User: I have a nanobody aimed at the DinB-like domain-containing protein from Brevibacillus panacihumi. Here are the two starting sequences.
Target: MSKKSQIFVEQIALFHKEKGWYPPVLEVVQGLTAEQAKWKGEGQHSIWELLAHLTFWNERWLHRYRQESVENLESNEATFSVMTAEGEEEEAWRSLIERFDSVMNEWKRELNGCDDSKMDEPLPFDPSCTWWEALSCLTTHNTYHLGQMVTIRKQQGL
Starting nanobody: QVQLQESGGGLVQAGGSLRLSCAVSGSAFRSMLFDWYRQAPGKQRELVASLKRAGREKYADSVKGRFTITRDNAKNTVYLQMNSLKPEDTAVYYCHAKRPPDPYSLDRETYWGQGTQVTVSS

Here is the predicted structure of the unmutated complex.
């Protein structure tokens, strides 16, 4: 495993569930009800919307990493959508957390198992971009939204 | 839409220099990444140079030390300075622009210019 791969595994771990200098996602969502997760201030996304968005993009790039097809996306805004039937919100919230946890564990597995050269290899669909350049975008995007989640939790006095 | 217009090609003797320009229309210039590709007759298009974030540059082995990619944000223009030209550099040169990879569905959105011919005589 290359030094680049080690950096990304650590960044994913710190984002996912291993506390470093800031609370990871699983700590931020610990004990939140669906109602608390849906709370949002004016002009902001909720913790639920942010987790849905993060899960979507980490899963989409996991599929790309595994050379699996991804569906066309109409807009980035659609990735924040939370659609649940009445009476099913708590189950849907818990299911999202479980899906997130699964995706992040799979990412760590893939990066721990990759060849030393993988991070410097070009993307199959864009030969001018390498895997480490794409992952740098993914992991910095992760932390950007985690900062928003922490802020929203604080705004609720939690 | 983004439009790319290459210029600066022409006929030059071996050992000479040329500077290619790629004028980029639209307000998205600063948010895009740029490459130069080339295609010789009967060959596949190949990556020549990439201008990465934070001023990083990447070059094909065949042109390292001879070619330099730069950008001018004030003029919305990307350049390829080509020094010590060889007959093997003869090709149509294409400017290529792309958006960074996701989180937007536009990660596959790329743009090509029409190309400019570079001919290096011996």
């Amino acid at each position: 495993m290359s030094k680049k791969s080690q950096i990304f595994v650590e960044q994913i771990a710190l984002f996912h569930k291993e506390k470093g200098w800031y609370p990871p996602v699983l700590e931020v969502v610990q004990g939140l009800t669906a109602e608390q997760a849906k709370w949002k201030g004016e002009g902001q996304h909720s913790i639920w919307e942010l987790l849905a968005h993060l899960t979507f993009w980490n899963e989409r790039w996991l599929h790309r990493y595994r050379q699996e097809s991804v569906e066309n996306l109409e807009s980035n805004e659609a990735t924040f959508s939370v659609m649940t039937a009445e009476g099913e919100e708590e189950e849907a919230w818990r299911s999202l957390i479980e899906r997130f946890d699964s995706v992040m564990n799979e990412w760590k597995r893939e990066l721990n198992g990759c060849d030393d050269s993988k991070m410097d290899e070009p993307l199959p669909f864009d030969p001018s971009c390498t895997w480490w350049e794409a992952l740098s975008c993914l992991t910095t995007h992760n932390t950007y939204h985690l900062g928003q989640m922490v802020t929203i939790r604080k705004q609720q006095g939690l | 839409q983004v439009q790319l217009q290459e210029s600066g090609g022409g006929l030059v003797q071996a050992g000479g220099s040329l500077r290619l320009s790629c004028a980029v229309s639209g307000s998205a210039f600063r948010s895009m990444l740029f490459d130069w590709y080339r295609q010789a007759p009967g060959k596949q298009r190949e990556l020549v140079a990439s201008l990465k974030r934070a001023g990083r540059e990447k070059y094909a082995d065949s042109v390292k030390g001879r070619f330099t990619i730069t950008r001018d944000n004030a003029k919305n223009t990307v350049y390829l300075q080509m020094n010590s030209l060889k007959p093997e550099d003869t090709a149509v040169y294409y400017c290529h622009a792309k958006r960074p990879p996701d989180p937007y569905s536009l990660d596959r959105e790329t743009y090509w210019g029409q190309g400019t011919q570079v001919t290096v005589s011996s």
How does it sit, and how far can I trust the picture?

Expert: Nothing here was tested at the bench: the structures and every effect on binding are a model's predictions. Residues are numbered sequentially along each chain, not by an antibody scheme. In the modelled pose, CDR2 and CDR3 do most of the work. The binder's Lys52 forms a salt bridge with the target's Glu133 and a hydrogen bond to the backbone of target Ser128. Arg56 also pairs with Glu133 and packs against target Trp132. In CDR3, Lys98 pairs with target Asp126, Asp107 pairs with target Arg64, Pro103 rests on target Trp57 and His141, and Tyr104 lies against target Asn76. Asp35 and Leu47 add contacts to target Ser128.

User: Take E57T, in CDR2. Which direction does the affinity for the target move?

Expert: The binder's Glu57 has no steady contact with the target. Predicted affinity stays put, so the starting design remains the running best. Thr57 makes no steady contact either, which probably explains the indifference.

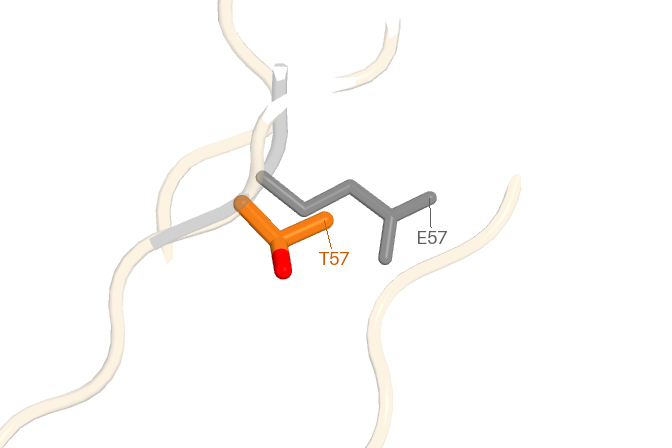
Close-up of E57T, with the old side chain in gray and the new one in orange; no target residue (blue) is near enough to be drawn. In every panel, a dashed line is a polar contact in that particular model; only those that persist from model to model count as bonds in the text.

User: Does D107L, in CDR3, make this binder a better binder?

Expert: Asp107 holds a salt bridge with the target's Arg64. The prediction is no, a worse one, and the running best stands. The model finds no reliable placement for Leu107. The likely reason is charge: leucine cannot pair with an arginine.

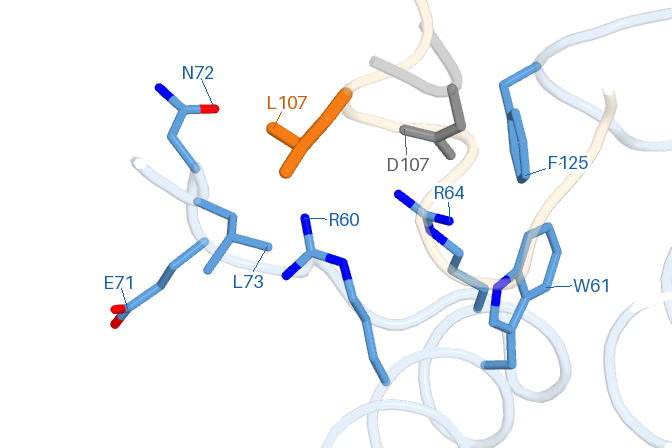
Close-up of D107L, laid onto the earlier design's pose, with target residues including Arg60, Trp61 and Arg64.

User: Now K52I/D102M, one mutation in CDR2 and one in CDR3. Has binding to the target improved over the running best?

Expert: Lys52 has its salt bridge to target Glu133 and its bond to the Ser128 backbone, while Asp102 only grazes target Trp61. Predicted binding declines, and by a large margin, so the design is dropped. Neither new residue is placed with confidence. Isoleucine cannot replace lysine's charge next to Glu133, which may be part of the cause, but the two mutations are not separated.

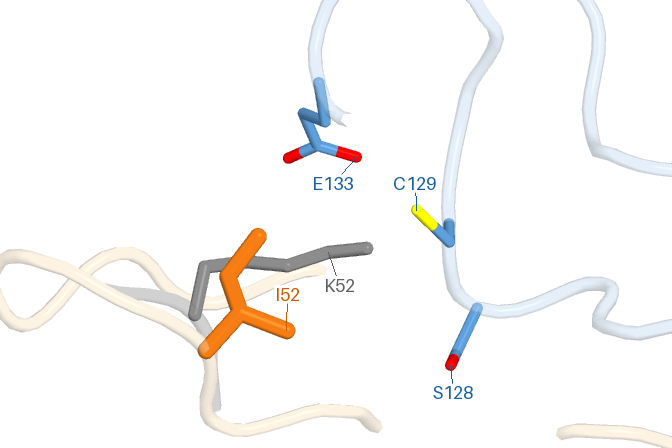
Close-up of K52I, with target residues Ser128, Cys129 and Glu133.

User: Is binding enhanced by the S50Y variant?

Expert: Ser50, in CDR2, is a small residue just brushing the target's Ser128. Binding is predicted to be strongly diminished, and the running best is unchanged. Tyr50 has no dependable pose. A bulky aromatic ring is probably too large for a spot that serine fills.

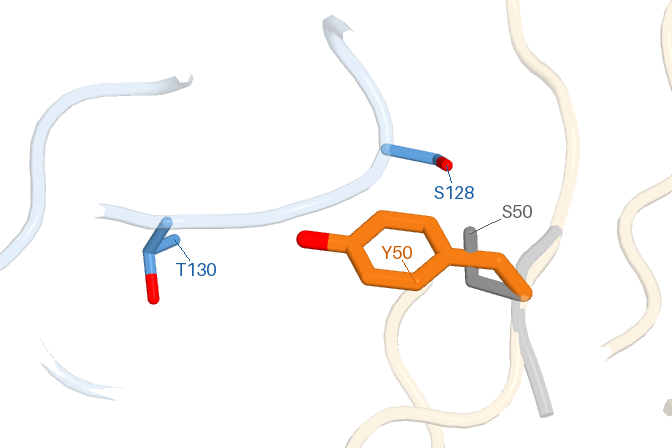
Close-up of S50Y, laid onto the earlier design's pose, with target residues Ser128 and Thr130.

User: What about P103L, in CDR3? Which way does affinity go?

Expert: Pro103 packs on the target's Trp57 and His141. Predicted affinity moves upward, and this design becomes the running best. Leu103 gives up that packing, but its backbone now hydrogen-bonds to target Asn76. Nearby, the binder's Asp102 packs on Asn76, and Tyr104 packs on and hydrogen-bonds to target Tyr144. Leucine is less rigid than proline, which may let the loop settle more favorably.

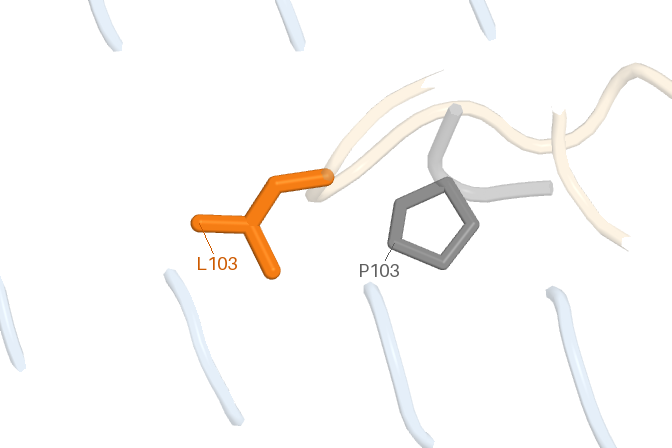
Close-up of P103L, with the old binder laid onto the new pose; no target residue is near enough to be drawn.

User: On that background, does D102E/Y104D give a better binder?

Expert: Asp102 packs on target Asn76. Tyr104 packs on target Tyr144 and His145, hydrogen-bonds to Tyr144, and has a backbone bond to His141. The predicted answer is no, a far worse one, so the P103L design is kept. Glu102 only skims Asn76. Asp104 keeps its packing on His145 and gains a backbone bond to target His53, but its Tyr144 contacts go, as does the backbone bond from the binder's Leu106 to target Trp61. Those losses may contribute, though they don't show which mutation is to blame.

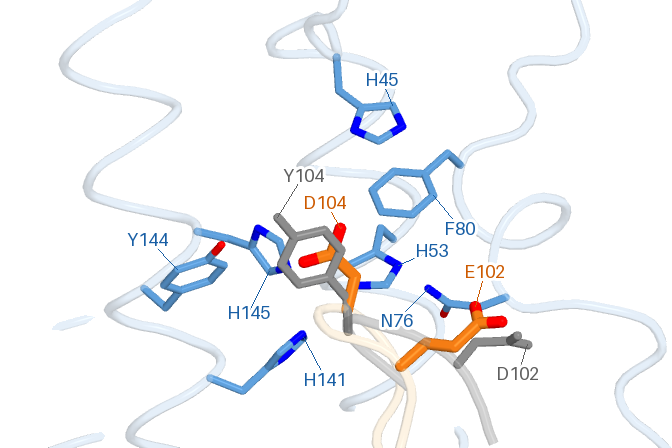
Close-up of Y104D and D102E, with target residues including His53, Asn76, Tyr144 and His145.

User: Suppose Y104D comes with a different partner: Y104D/R108L. Is binding improved over the running best?

Expert: Tyr104 has the contacts just described, and Arg108 forms a salt bridge with target Asp126. Binding is predicted to improve, so both mutations are carried forward. Asp104 makes backbone bonds to target His53, Asn76 and His141 and packs on His145, while Leu108 touches nothing steadily. The extra backbone bonds may help, but the contacts don't explain why losing a salt bridge is tolerated, and the credit cannot be divided.

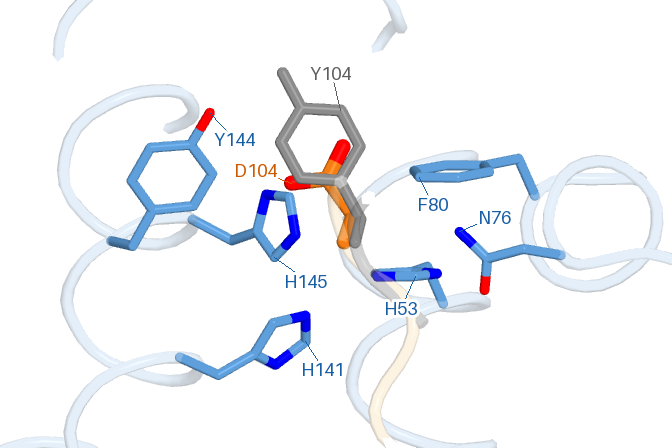
Close-up of Y104D, with target residues including His53, Asn76, His141 and His145.

User: Is binding enhanced by D102E/E109N?

Expert: Asp102 packs on target Asn76, and Glu109 has no steady contact. Binding is predicted to be greatly diminished, and the running best stays. Glu102 keeps the packing and adds a hydrogen bond to the Asn76 backbone, and Asn109 contacts nothing steadily. Elsewhere, Leu106 loses its packing on target Trp61 and Asp104 its backbone bond to His141. Direct contacts at the two mutated positions don't account for so large a drop.

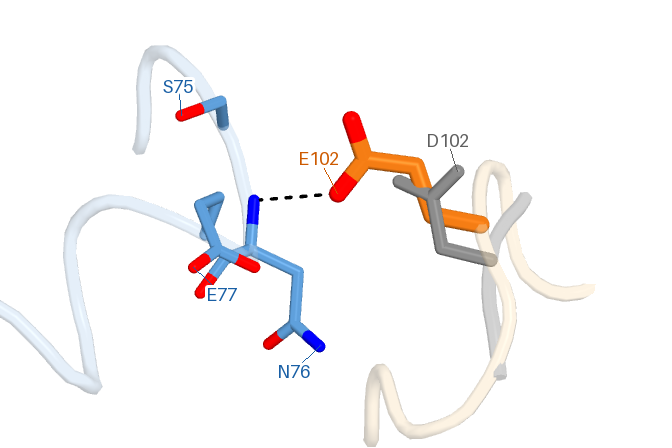
Close-up of D102E, with target residues Ser75, Asn76 and Glu77.

User: And R56Y/D102E: which direction does affinity take?

Expert: Arg56 packs on target Trp132 and pairs with Glu133; Asp102 is again on Asn76. Predicted affinity goes downward, so the design is set aside. Tyr56 makes no steady contact, although Glu102 gains its bond to the Asn76 backbone. Losing arginine's positive charge opposite Glu133 is a plausible reason, with the caveat that two residues changed.

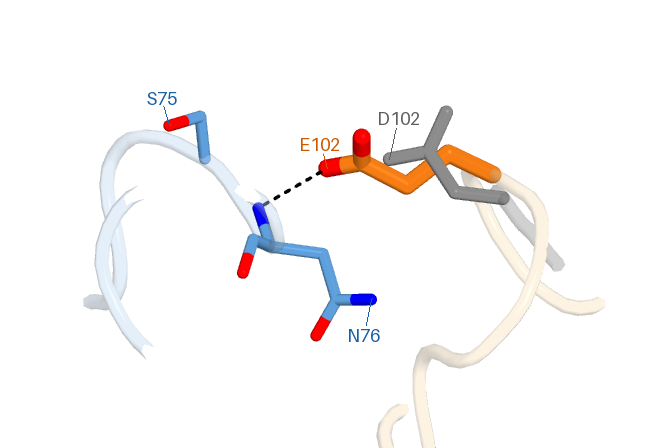
Close-up of D102E, with target residues Ser75 and Asn76.

User: Does D102E/D104Y, which puts the tyrosine back, make a better binder?

Expert: Asp102 packs on target Asn76, and Asp104 has backbone bonds to His53, Asn76 and His141 besides packing on His145. The prediction is that it's no different, and the running best is retained. Tyr104 loses the His141 bond but packs on target Phe80, Tyr144 and His145. That aromatic packing may offset what is lost.

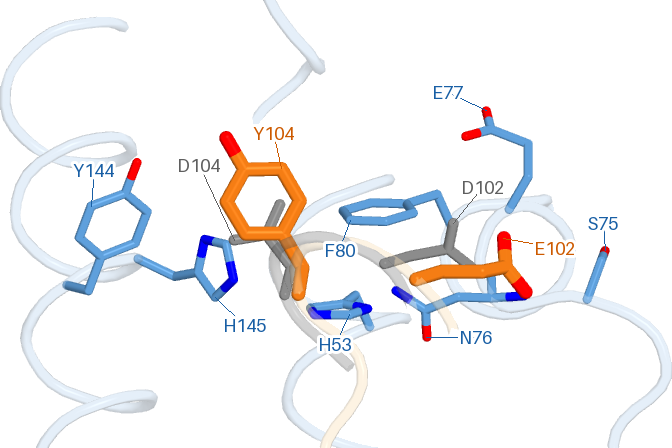
Close-up of D104Y and D102E, with target residues including Asn76, Phe80, Tyr144 and His145.

User: Next, S31D in CDR1. Has binding improved against the running best?

Expert: Ser31 makes no steady contact with the target. Predicted binding is on a par, so nothing is carried forward. Asp31 makes no steady contact either; the one gain is the binder's Lys98 packing on target Asp126. The position probably lies too far from the target to matter much.

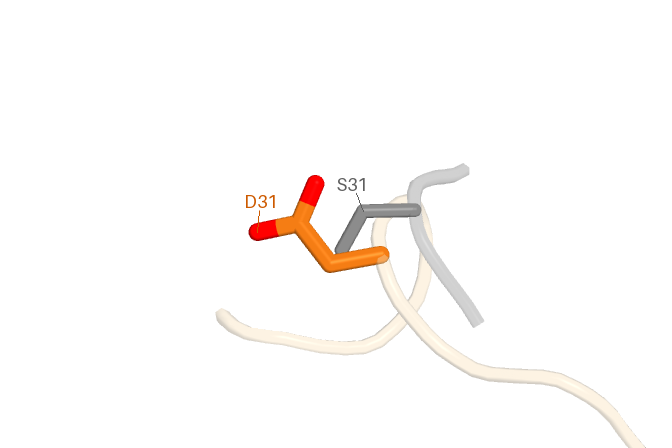
Close-up of S31D; no target residue is near enough to be drawn.

User: Is binding enhanced by D102Q/L106W?

Expert: Asp102 packs on target Asn76. Leu106 sits among the target's Trp57, Trp61, Leu138 and His141, with a backbone bond to Trp61. Binding is predicted to be severely diminished, and the running best holds. Gln102 has no steady contact, and Trp106 reaches only Trp57 and Asn76. Backbone bonds from Leu103 and Asp104 also disappear. Tryptophan may be too big for leucine's greasy niche, but the glutamine could share the blame.

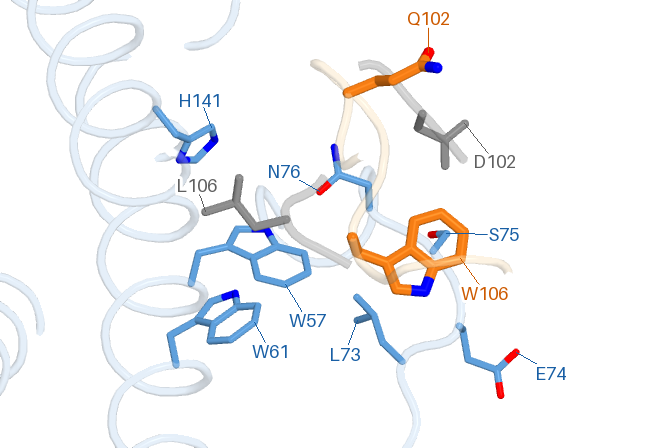
Close-up of L106W and D102Q, with target residues including Trp57, Trp61, Asn76 and His141.

User: K52R/S105T looks gentler. Which way does affinity move?

Expert: Lys52 still bridges to target Glu133 and bonds to the Ser128 backbone, and Ser105 packs on Asn76. Predicted affinity moves sharply downward, so this design is rejected. Neither new residue has a trustworthy pose. Arginine keeps the positive charge, so charge alone doesn't explain the result; arginine's larger size may matter, or the threonine may.

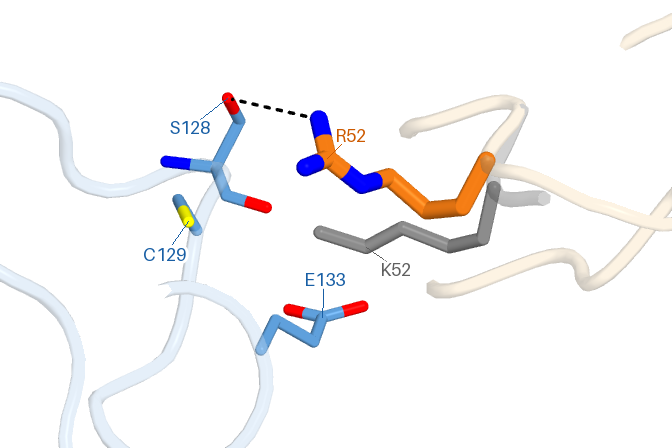
Close-up of K52R, with target residues Ser128, Cys129 and Glu133.

User: Does P101K/D102E make this a better binder?

Expert: Pro101 has no steady contact, and Asp102 packs on target Asn76. The prediction is yes, it does, and this becomes the running best. Lys101 comes just within reach of target Leu73, and Glu102 keeps its packing while bonding to the Asn76 backbone. Asp104 loses its bond to His141. Glutamate's extra length may help, but it made the same bond in weaker designs, so the contacts don't settle the reason.

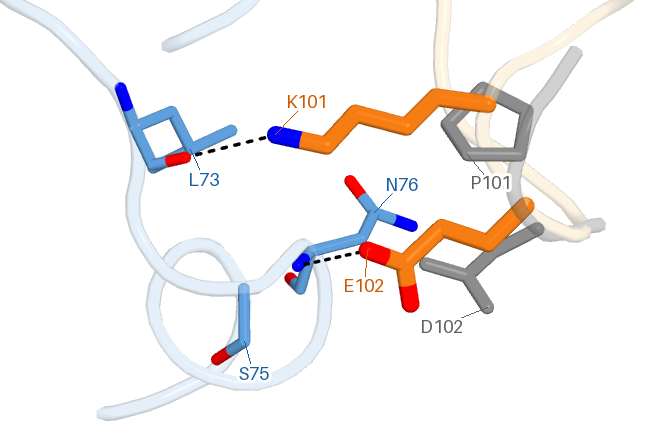
Close-up of D102E and P101K, with target residues Leu73, Ser75 and Asn76.

User: And K98S, in CDR3: is binding improved over the running best?

Expert: Lys98 forms a salt bridge with target Asp126 and a hydrogen bond to Ser128. Predicted binding is on a par, so the running best is unchanged. Ser98 makes no steady contact, and both Asp35's bond to Ser128 and Asp104's backbone bond to His53 vanish. The contacts don't explain why these losses cost so little.

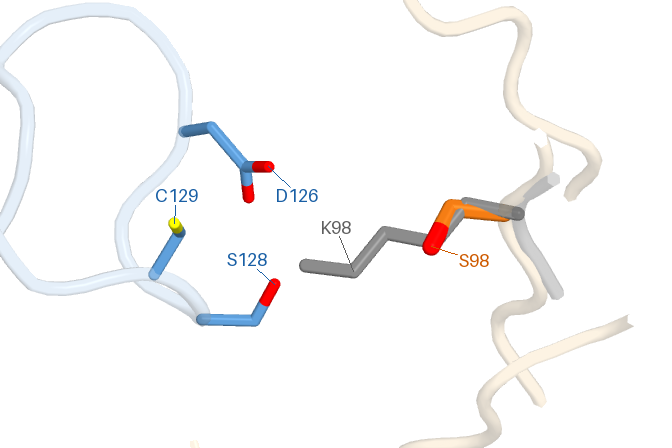
Close-up of K98S, with target residues Asp126, Ser128 and Cys129.

User: So which design comes out on top?

Expert: The one carrying P101K, D102E, P103L, Y104D and R108L, predicted to bind far better than the starting nanobody.
Best design: QVQLQESGGGLVQAGGSLRLSCAVSGSAFRSMLFDWYRQAPGKQRELVASLKRAGREKYADSVKGRFTITRDNAKNTVYLQMNSLKPEDTAVYYCHAKRPKELDSLDLETYWGQGTQVTVSS

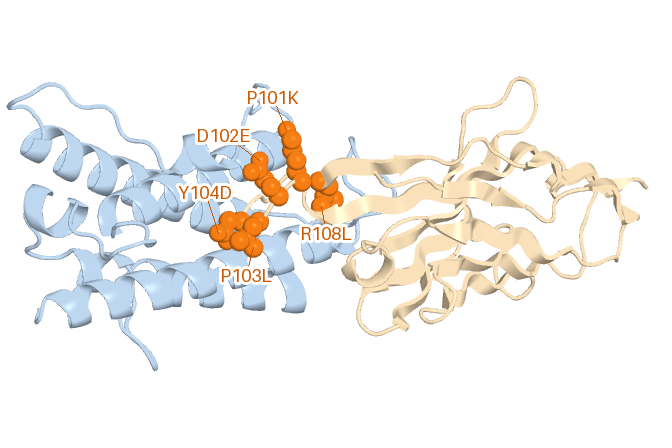
The whole complex, with the target in pale blue, the binder in pale orange, and the side chains that differ from the start as orange spheres.

User: What does this target want from a binder?

Expert: The predictions favor a positive CDR2 facing Glu133. Keep Lys52, since both replacements came in far weaker designs, though never alone. Keep Arg56 too, as its tyrosine swap came in a weaker pair. Position 50 should stay small.

In CDR3, they favor an acid at 107 to face target Arg60 and Arg64, and a leucine at 106 among the target's Trp57, Trp61, Leu138 and His141. Leucine beats proline at 103, the clearest gain because it was tested alone. At 102, glutamate can bond to the Asn76 backbone, but its success depends on its companions; methionine and glutamine appeared only in far weaker pairs. Position 104 seems to accept aspartate or tyrosine, depending on its neighbors.

Avoid greasy residues where a charge is paired at 107, and bulk at 50. Be wary of changing 105 or 109, whose mutations appeared only in far weaker pairs. Not every salt bridge is precious, though: serine at 98 costs little, and leucine at 108 belongs to an improved pair. Positions 31 and 57 look tolerant of the changes tried.